Engineer: How does a nanobody grip a patch of hydrophobic helix surface bordered by charged loops? The target is a barrier-to-autointegration factor-like protein.

Target: MSSTSQKHRNFVSEPMGDKPVTALSGIGEVLGERLERQGFDKAYVVLGQFLLLRKDEELFTEWLKDTTHANVHQADSCTQCLRDWCNAFL

Starting nanobody: EVQLVESGGGLVQPGRSLTLSCAASGFLSDSDFLGWYRQAPGKQRELVAAIISEGTIYADSVKGRFTISRDNAKNSIYLQMNSLRPEDTALYYCARINLFSRDGKRVWGQGTQVTVSS

Backbone model:
């Protein structure tokens, strides 16, 4: 049984387009602003980072925690969101 | 259906340069995720550079040596590879992801071989 947020399901159910980084599960306004300051203003830029790390979920989760000071739950939510999106569309 | 055709691969000596080209047979949107991947024998295909809109990203192993660019008028993207090393030897693929369409699966070219050897 998968326990995922509505935000997660909304993101993975359709192409990401040019959605803001805050559309990613686990990324609210505070984490989104921190990502934007580092040049990650769109979800697709964060997808690029995930792909550069070869979809390594542990490495991406740690990168996100280091970059935004996200807690483990926030970082895991975003990682799972990108993983599931990639599985559906890539 | 979009088709991608890579060219520019070859056998070169370490320290030399190569430019890879990727021509598309369909429209490439400014919002498409366009990337160069490579696959060495026995390894998984890995992204080395990507361009989306005006942004570029690079794998750490190629930063400062490789440059991705696009020419919208020619419907093409390029990978300038400088200071080539034997570990850059791989089959290089161009890829496109349409981030706005459910039918916009990742499209691959057939690849162009780059071999760096003395």
């Amino acid at each position: 049984m998968s326990s995922t947020s509505q935000k997660h399901r909304n993101f993975v159910s359709e192409p990401m387009g040019d959605k803001p980084v805050t559309a990613l599960s686990g990324i609210g306004e505070v984490l989104g602003e921190r990502l934007e300051r580092q040049g990650f203003d769109k979800a697709y830029v964060v997808l690029g980072q995930f792909l550069l790390l070869r979809k390594d979920e542990e490495l991406f989760t740690e990168w996100l925690k280091d970059t935004t000071h996200a807690n483990v739950h926030q970082a895991d939510s975003c990682t799972q969101c990108l993983r599931d999106w990639c599985n559906a569309f890539l | 259906e979009v088709q991608l055709v890579e060219s520019g691969g070859g056998l070169v000596q370490p320290g030399r340069s190569l430019t890879l080209s990727c021509a598309a047979s369909g429209f490439l949107s400014d919002s498409d995720f366009l990337g160069w991947y490579r696959q060495a024998p026995g390894k998984q295909r890995e992204l080395v550079a990507a361009i989306i809109s005006e942004g570029t990203i690079y794998a750490d192993s190629v930063k400062g040596r490789f440059t991705i660019s696009r020419d919208n008028a020619k419907n093409s993207i390029y990978l300038q590879m400088n200071s080539l090393r034997p570990e850059d030897t791989a089959l290089y693929y161009c890829a496109r992801i349409n981030l706005f369409s459910r039918d916009g699966k990742r499209v691959w070219g057939q690849g162009t071989q780059v071999t760096v050897s003395s």

Analyst: It has to cover nonpolar surface without leaving polar groups buried and unpaired. All structures and outcomes here are predictions of the interface and its quality, untested by experiment. Each mutant is compared with the template, the best design so far, and numbering is sequential rather than by an antibody scheme.

Engineer: In the binder's CDR2, I52 rests against target Y44. What does I52N do?

Analyst: It brings a large predicted loss, with no reliable binding pose. A polar amide is probably a poor partner for that aromatic ring.

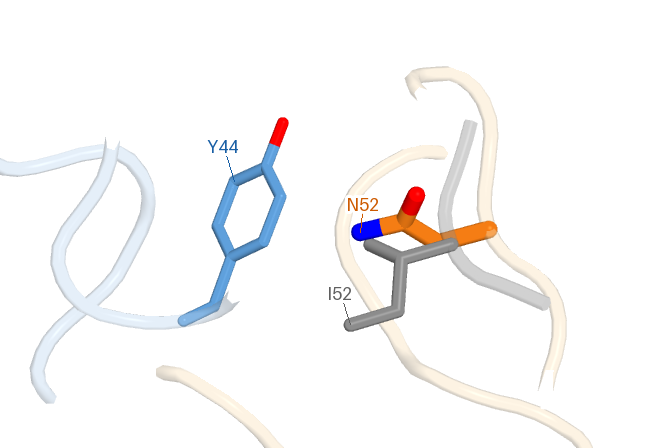
I52N on the template's pose, with the old side chain gray, the new one orange and target Y44 blue. The close-ups each come from a single predicted structure, whose polar contacts are dashed; the description keeps to bonds found in a majority of the models.

Engineer: F100 in CDR3 lies against the target's loop at G17 and D18. What about F100P?

Analyst: The predicted loss is large, and the binder has no convincing placement. Proline may force an unsuitable backbone shape on CDR3.

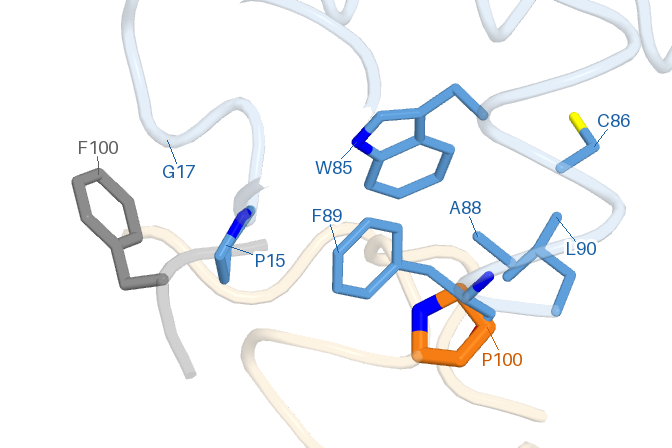
F100P on the template's pose, with target P15, G17 and W85.

Engineer: Binder L99 contacts target M16, Y44 and W85, and forms a backbone hydrogen bond with G17. How does L99I fare?

Analyst: It suffers a large predicted loss and yields no dependable pose. Isoleucine matches leucine in size but branches nearer the backbone, so shape likely matters here.

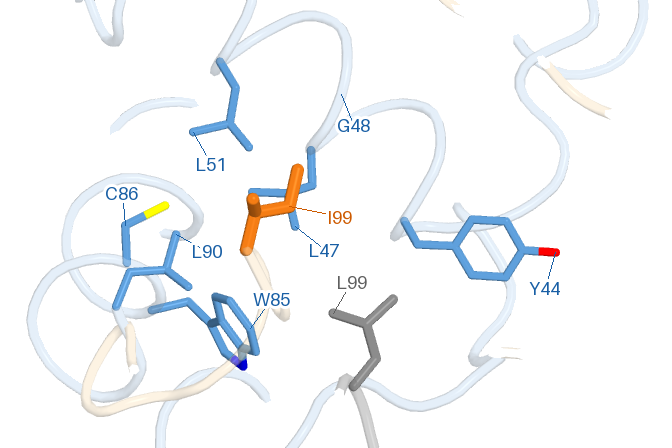
L99I on the template's pose, with target Y44, L47 and W85.

Engineer: And F100I, replacing the ring over target G17 and D18?

Analyst: Also a large predicted loss, with the pose uncertain. Hydrophobicity alone apparently isn't enough.

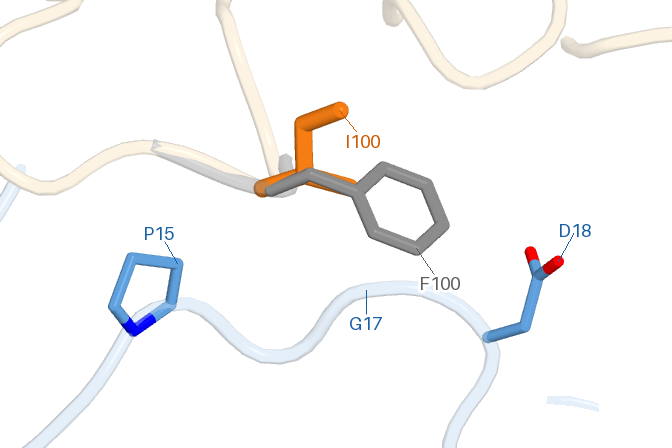
F100I with target P15, G17 and D18.

Engineer: F33 in CDR1 covers target G48 and L51. What happens with F33Y?

Analyst: One added hydroxyl causes a large predicted loss, and no credible complex emerges. It may lack room or a hydrogen-bond partner against that helix.

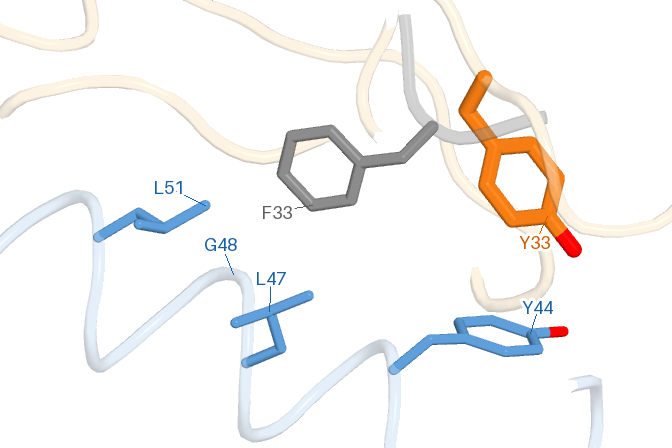
F33Y on the template's pose, with target G48 and L51.

Engineer: Y58 in CDR2 only grazes target L52. Does Y58W matter?

Analyst: Predicted binding is essentially unchanged, so the template stays. The bigger ring still only skims L52.

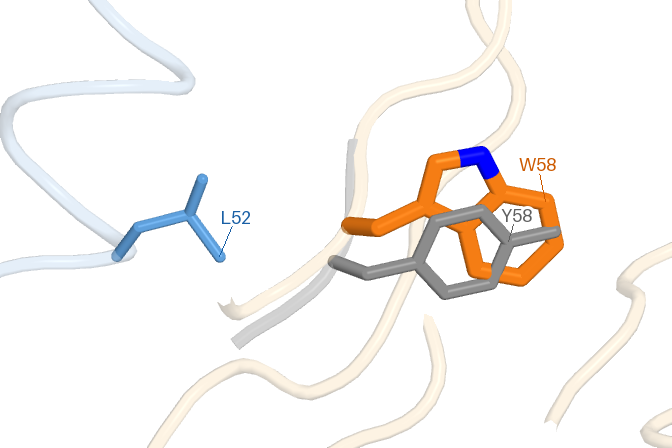
Y58W with target L52.

Engineer: S101 in CDR3 brushes target P15. What about S101W?

Analyst: A large loss is predicted, without a trustworthy pose. Tryptophan may be too bulky for this part of the loop.

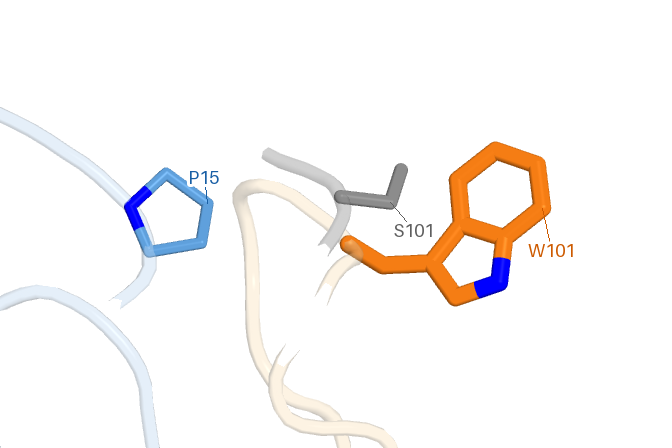
S101W with target P15.

Engineer: K105, also in CDR3, has a glancing contact with target F89. And K105R?

Analyst: That gives a predicted gain, and R105 enters the template. Arginine lightly touches both F89 and L90 at the target's C-terminus, though such faint contacts don't clearly explain the result.

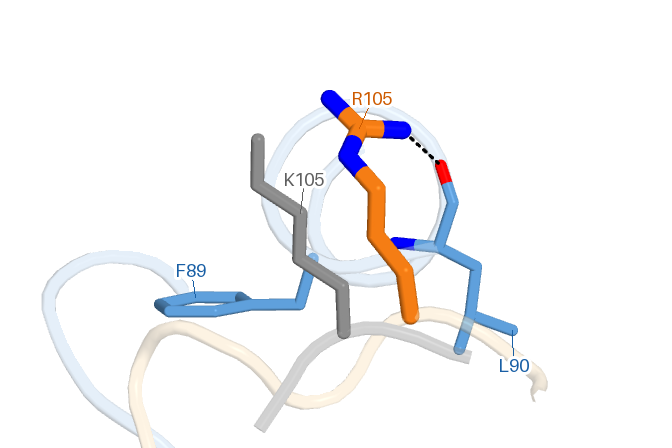
K105R with target F89 and L90.

Engineer: With R105 present, what does F100P do at the contact with target G17 and D18?

Analyst: It remains a large predicted loss with no reliable pose. Arginine apparently cannot offset proline's constraint.

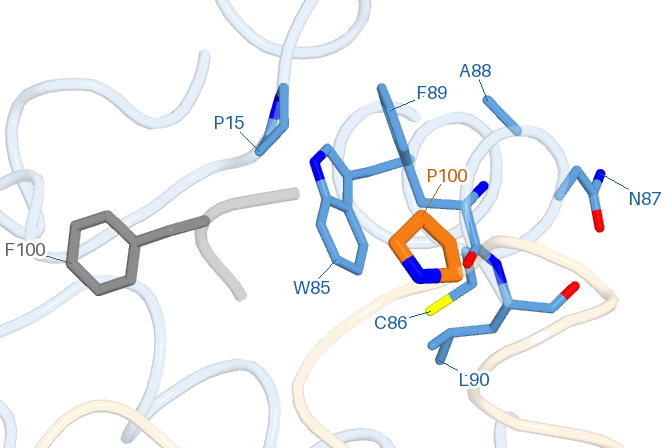
F100P on the template's pose, with target P15, W85 and F89.

Engineer: R106 in CDR3 sits near target K55, another positive charge. How does R106T compare?

Analyst: The prediction is about level, and R106 stays. Threonine removes the like-charge pairing and grazes target L90, so that repulsion probably costs little.

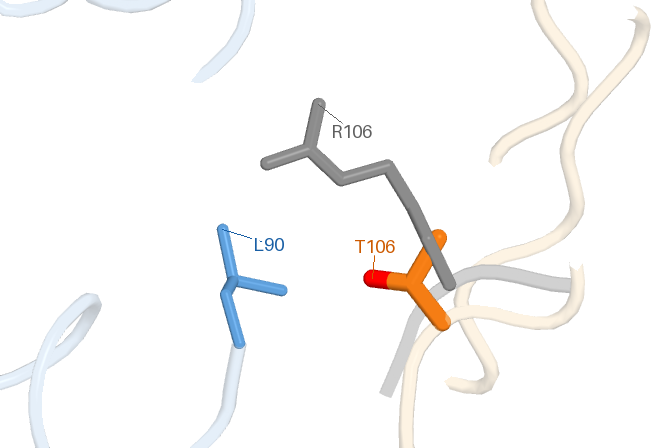
R106T with target L90.

Engineer: What about L99I on this template, where leucine still meets target M16, Y44 and W85?

Analyst: Again the predicted loss is large and the placement unresolved, consistent with a need for leucine's shape.

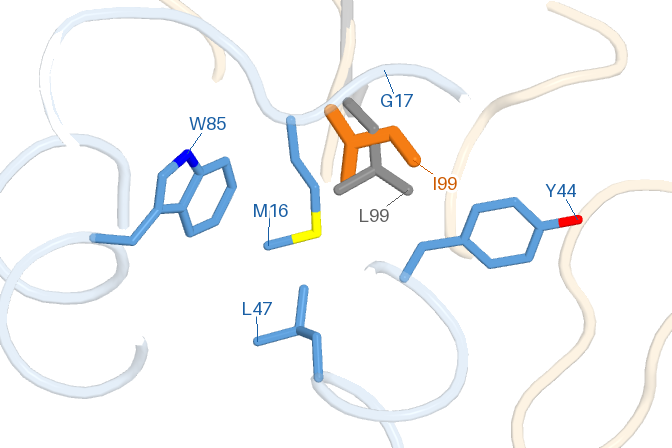
L99I with target M16, Y44 and W85.

Engineer: I52V shortens the side chain lying on target Y44. What follows?

Analyst: There is no appreciable predicted change, and I52 is kept. Valine maintains the Y44 contact. Taken with the asparagine mutant, this suggests that nonpolar character matters more than exact length.

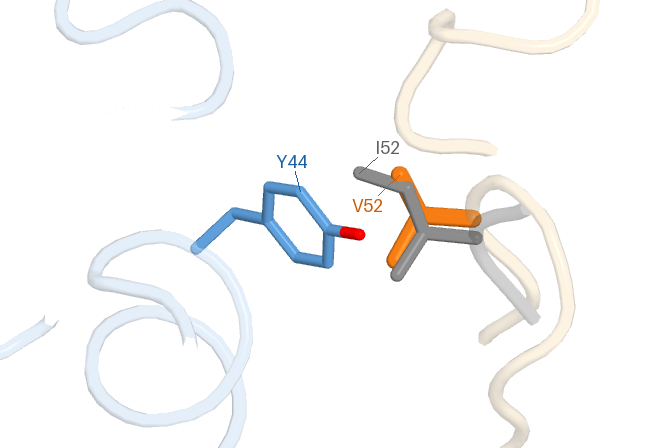
I52V with target Y44.

Engineer: G55 in CDR2 has no consistent contact with the target. What does G55H do?

Analyst: It produces a large predicted gain and joins the template. Histidine hydrogen-bonds to target D41 and lies against Y44 and V45. Its polar ring likely suits this boundary between an acidic loop residue and a hydrophobic helix surface.

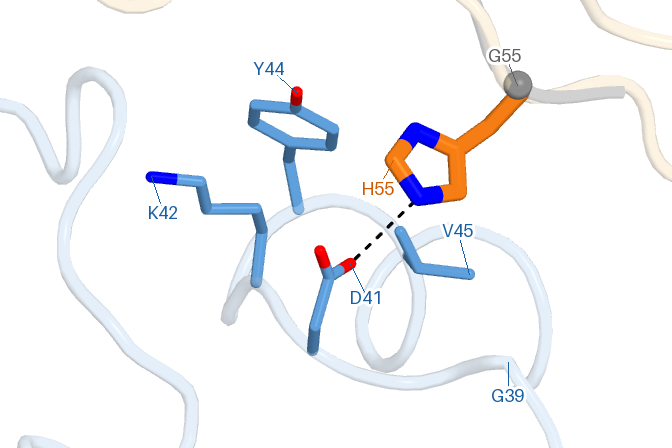
G55H with target D41, Y44 and V45.

Engineer: With H55 in place, how does F100I fare at target G17 and D18?

Analyst: The mutation gives a large predicted loss. Isoleucine contacts target G17 and Y44, and the pose shifts. Binder H55 trades target D41 and Y44 for F40, binder L99 picks up target L47, and the binder's own L47 leaves target L51. The lost contacts, including the hydrogen bond, probably outweigh the new ones.

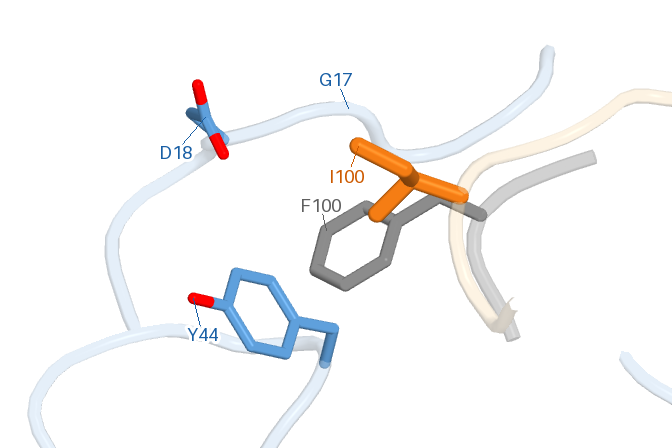
F100I with target G17, D18 and Y44, the old binder overlaid on the new pose.

Engineer: L99N puts an amide where leucine meets target M16, Y44 and W85. The result?

Analyst: A large predicted loss, leaving no dependable pose. Asparagine branches where leucine does, but is presumably too polar for those neighbours.

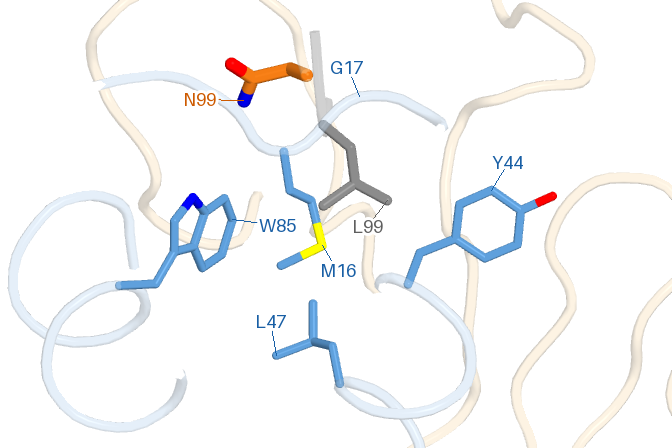
L99N on the template's pose, with target M16, Y44 and W85.

Engineer: I57 in CDR2 sits against target G48 and L52. What about I57L?

Analyst: A gain is predicted, and this mutant becomes the template. Leucine keeps target G48 and reaches V45 instead of L52, while binder H55 gives up its Y44 contact. Moving the branch outward may fit this helix better.

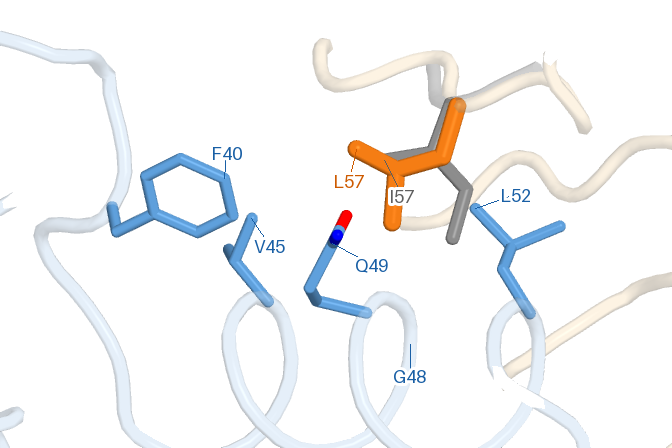
I57L with target V45, G48 and L52.

Engineer: On that template, F100S removes the ring from target G17 and D18. What happens?

Analyst: Predicted binding holds about steady, and F100 is retained. Serine only brushes target P15 and G17, so the ring's packing seems dispensable here.

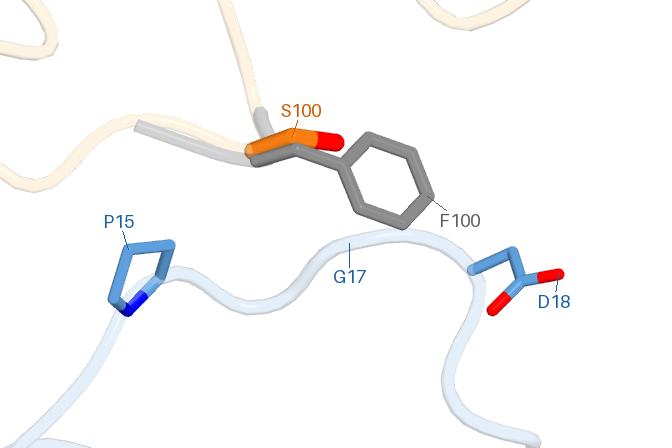
F100S with target P15, G17 and D18.

Engineer: And F100H, offering target G17 and D18 a polar ring?

Analyst: It is also neutral in the prediction and isn't carried forward. Histidine rests on G17, while binder L99 loses a backbone hydrogen bond that the template makes with target M16. Proline and beta-branched isoleucine may restrict the loop in ways serine and histidine don't, although the differing templates blur that comparison.

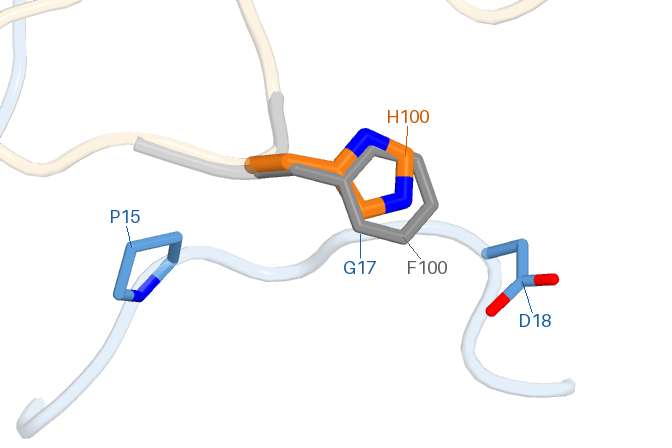
F100H with target P15, G17 and D18.

Engineer: Which design ranks highest overall?

Analyst: The one carrying G55H, I57L and K105R, which shows a large predicted gain over the start and a confidently modelled interface: EVQLVESGGGLVQPGRSLTLSCAASGFLSDSDFLGWYRQAPGKQRELVAAIISEHTLYADSVKGRFTISRDNAKNSIYLQMNSLRPEDTALYYCARINLFSRDGRRVWGQGTQVTVSS

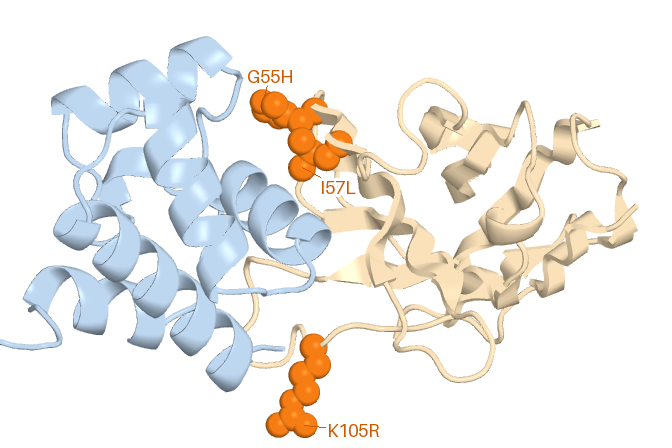
The final complex, with the target pale blue, the binder pale orange and the side chains of H55, L57 and R105 as orange spheres.

Engineer: So what does this target want from a binder?

Analyst: The predictions favor closely fitted nonpolar side chains over its helices: F33 on target G48 and L51, isoleucine or valine at 52 on Y44, and leucine at 57 on V45 and G48. Binder L99 fits among target M16, Y44 and W85, with backbone hydrogen bonds to M16 and G17. Binder L47, I97 and R102 add contacts, though no mutant tests them.

Toward the edges, the predictions favor histidine at 55, hydrogen-bonded to target D41, and arginine at 105. Binder positions 58 and 106 tolerate the replacements tried, and 100 accepts phenylalanine, serine or histidine. The choices predicted to be costly are asparagine at 52 or 99, tyrosine at 33, isoleucine at 99 or 100, proline at 100 and tryptophan at 101.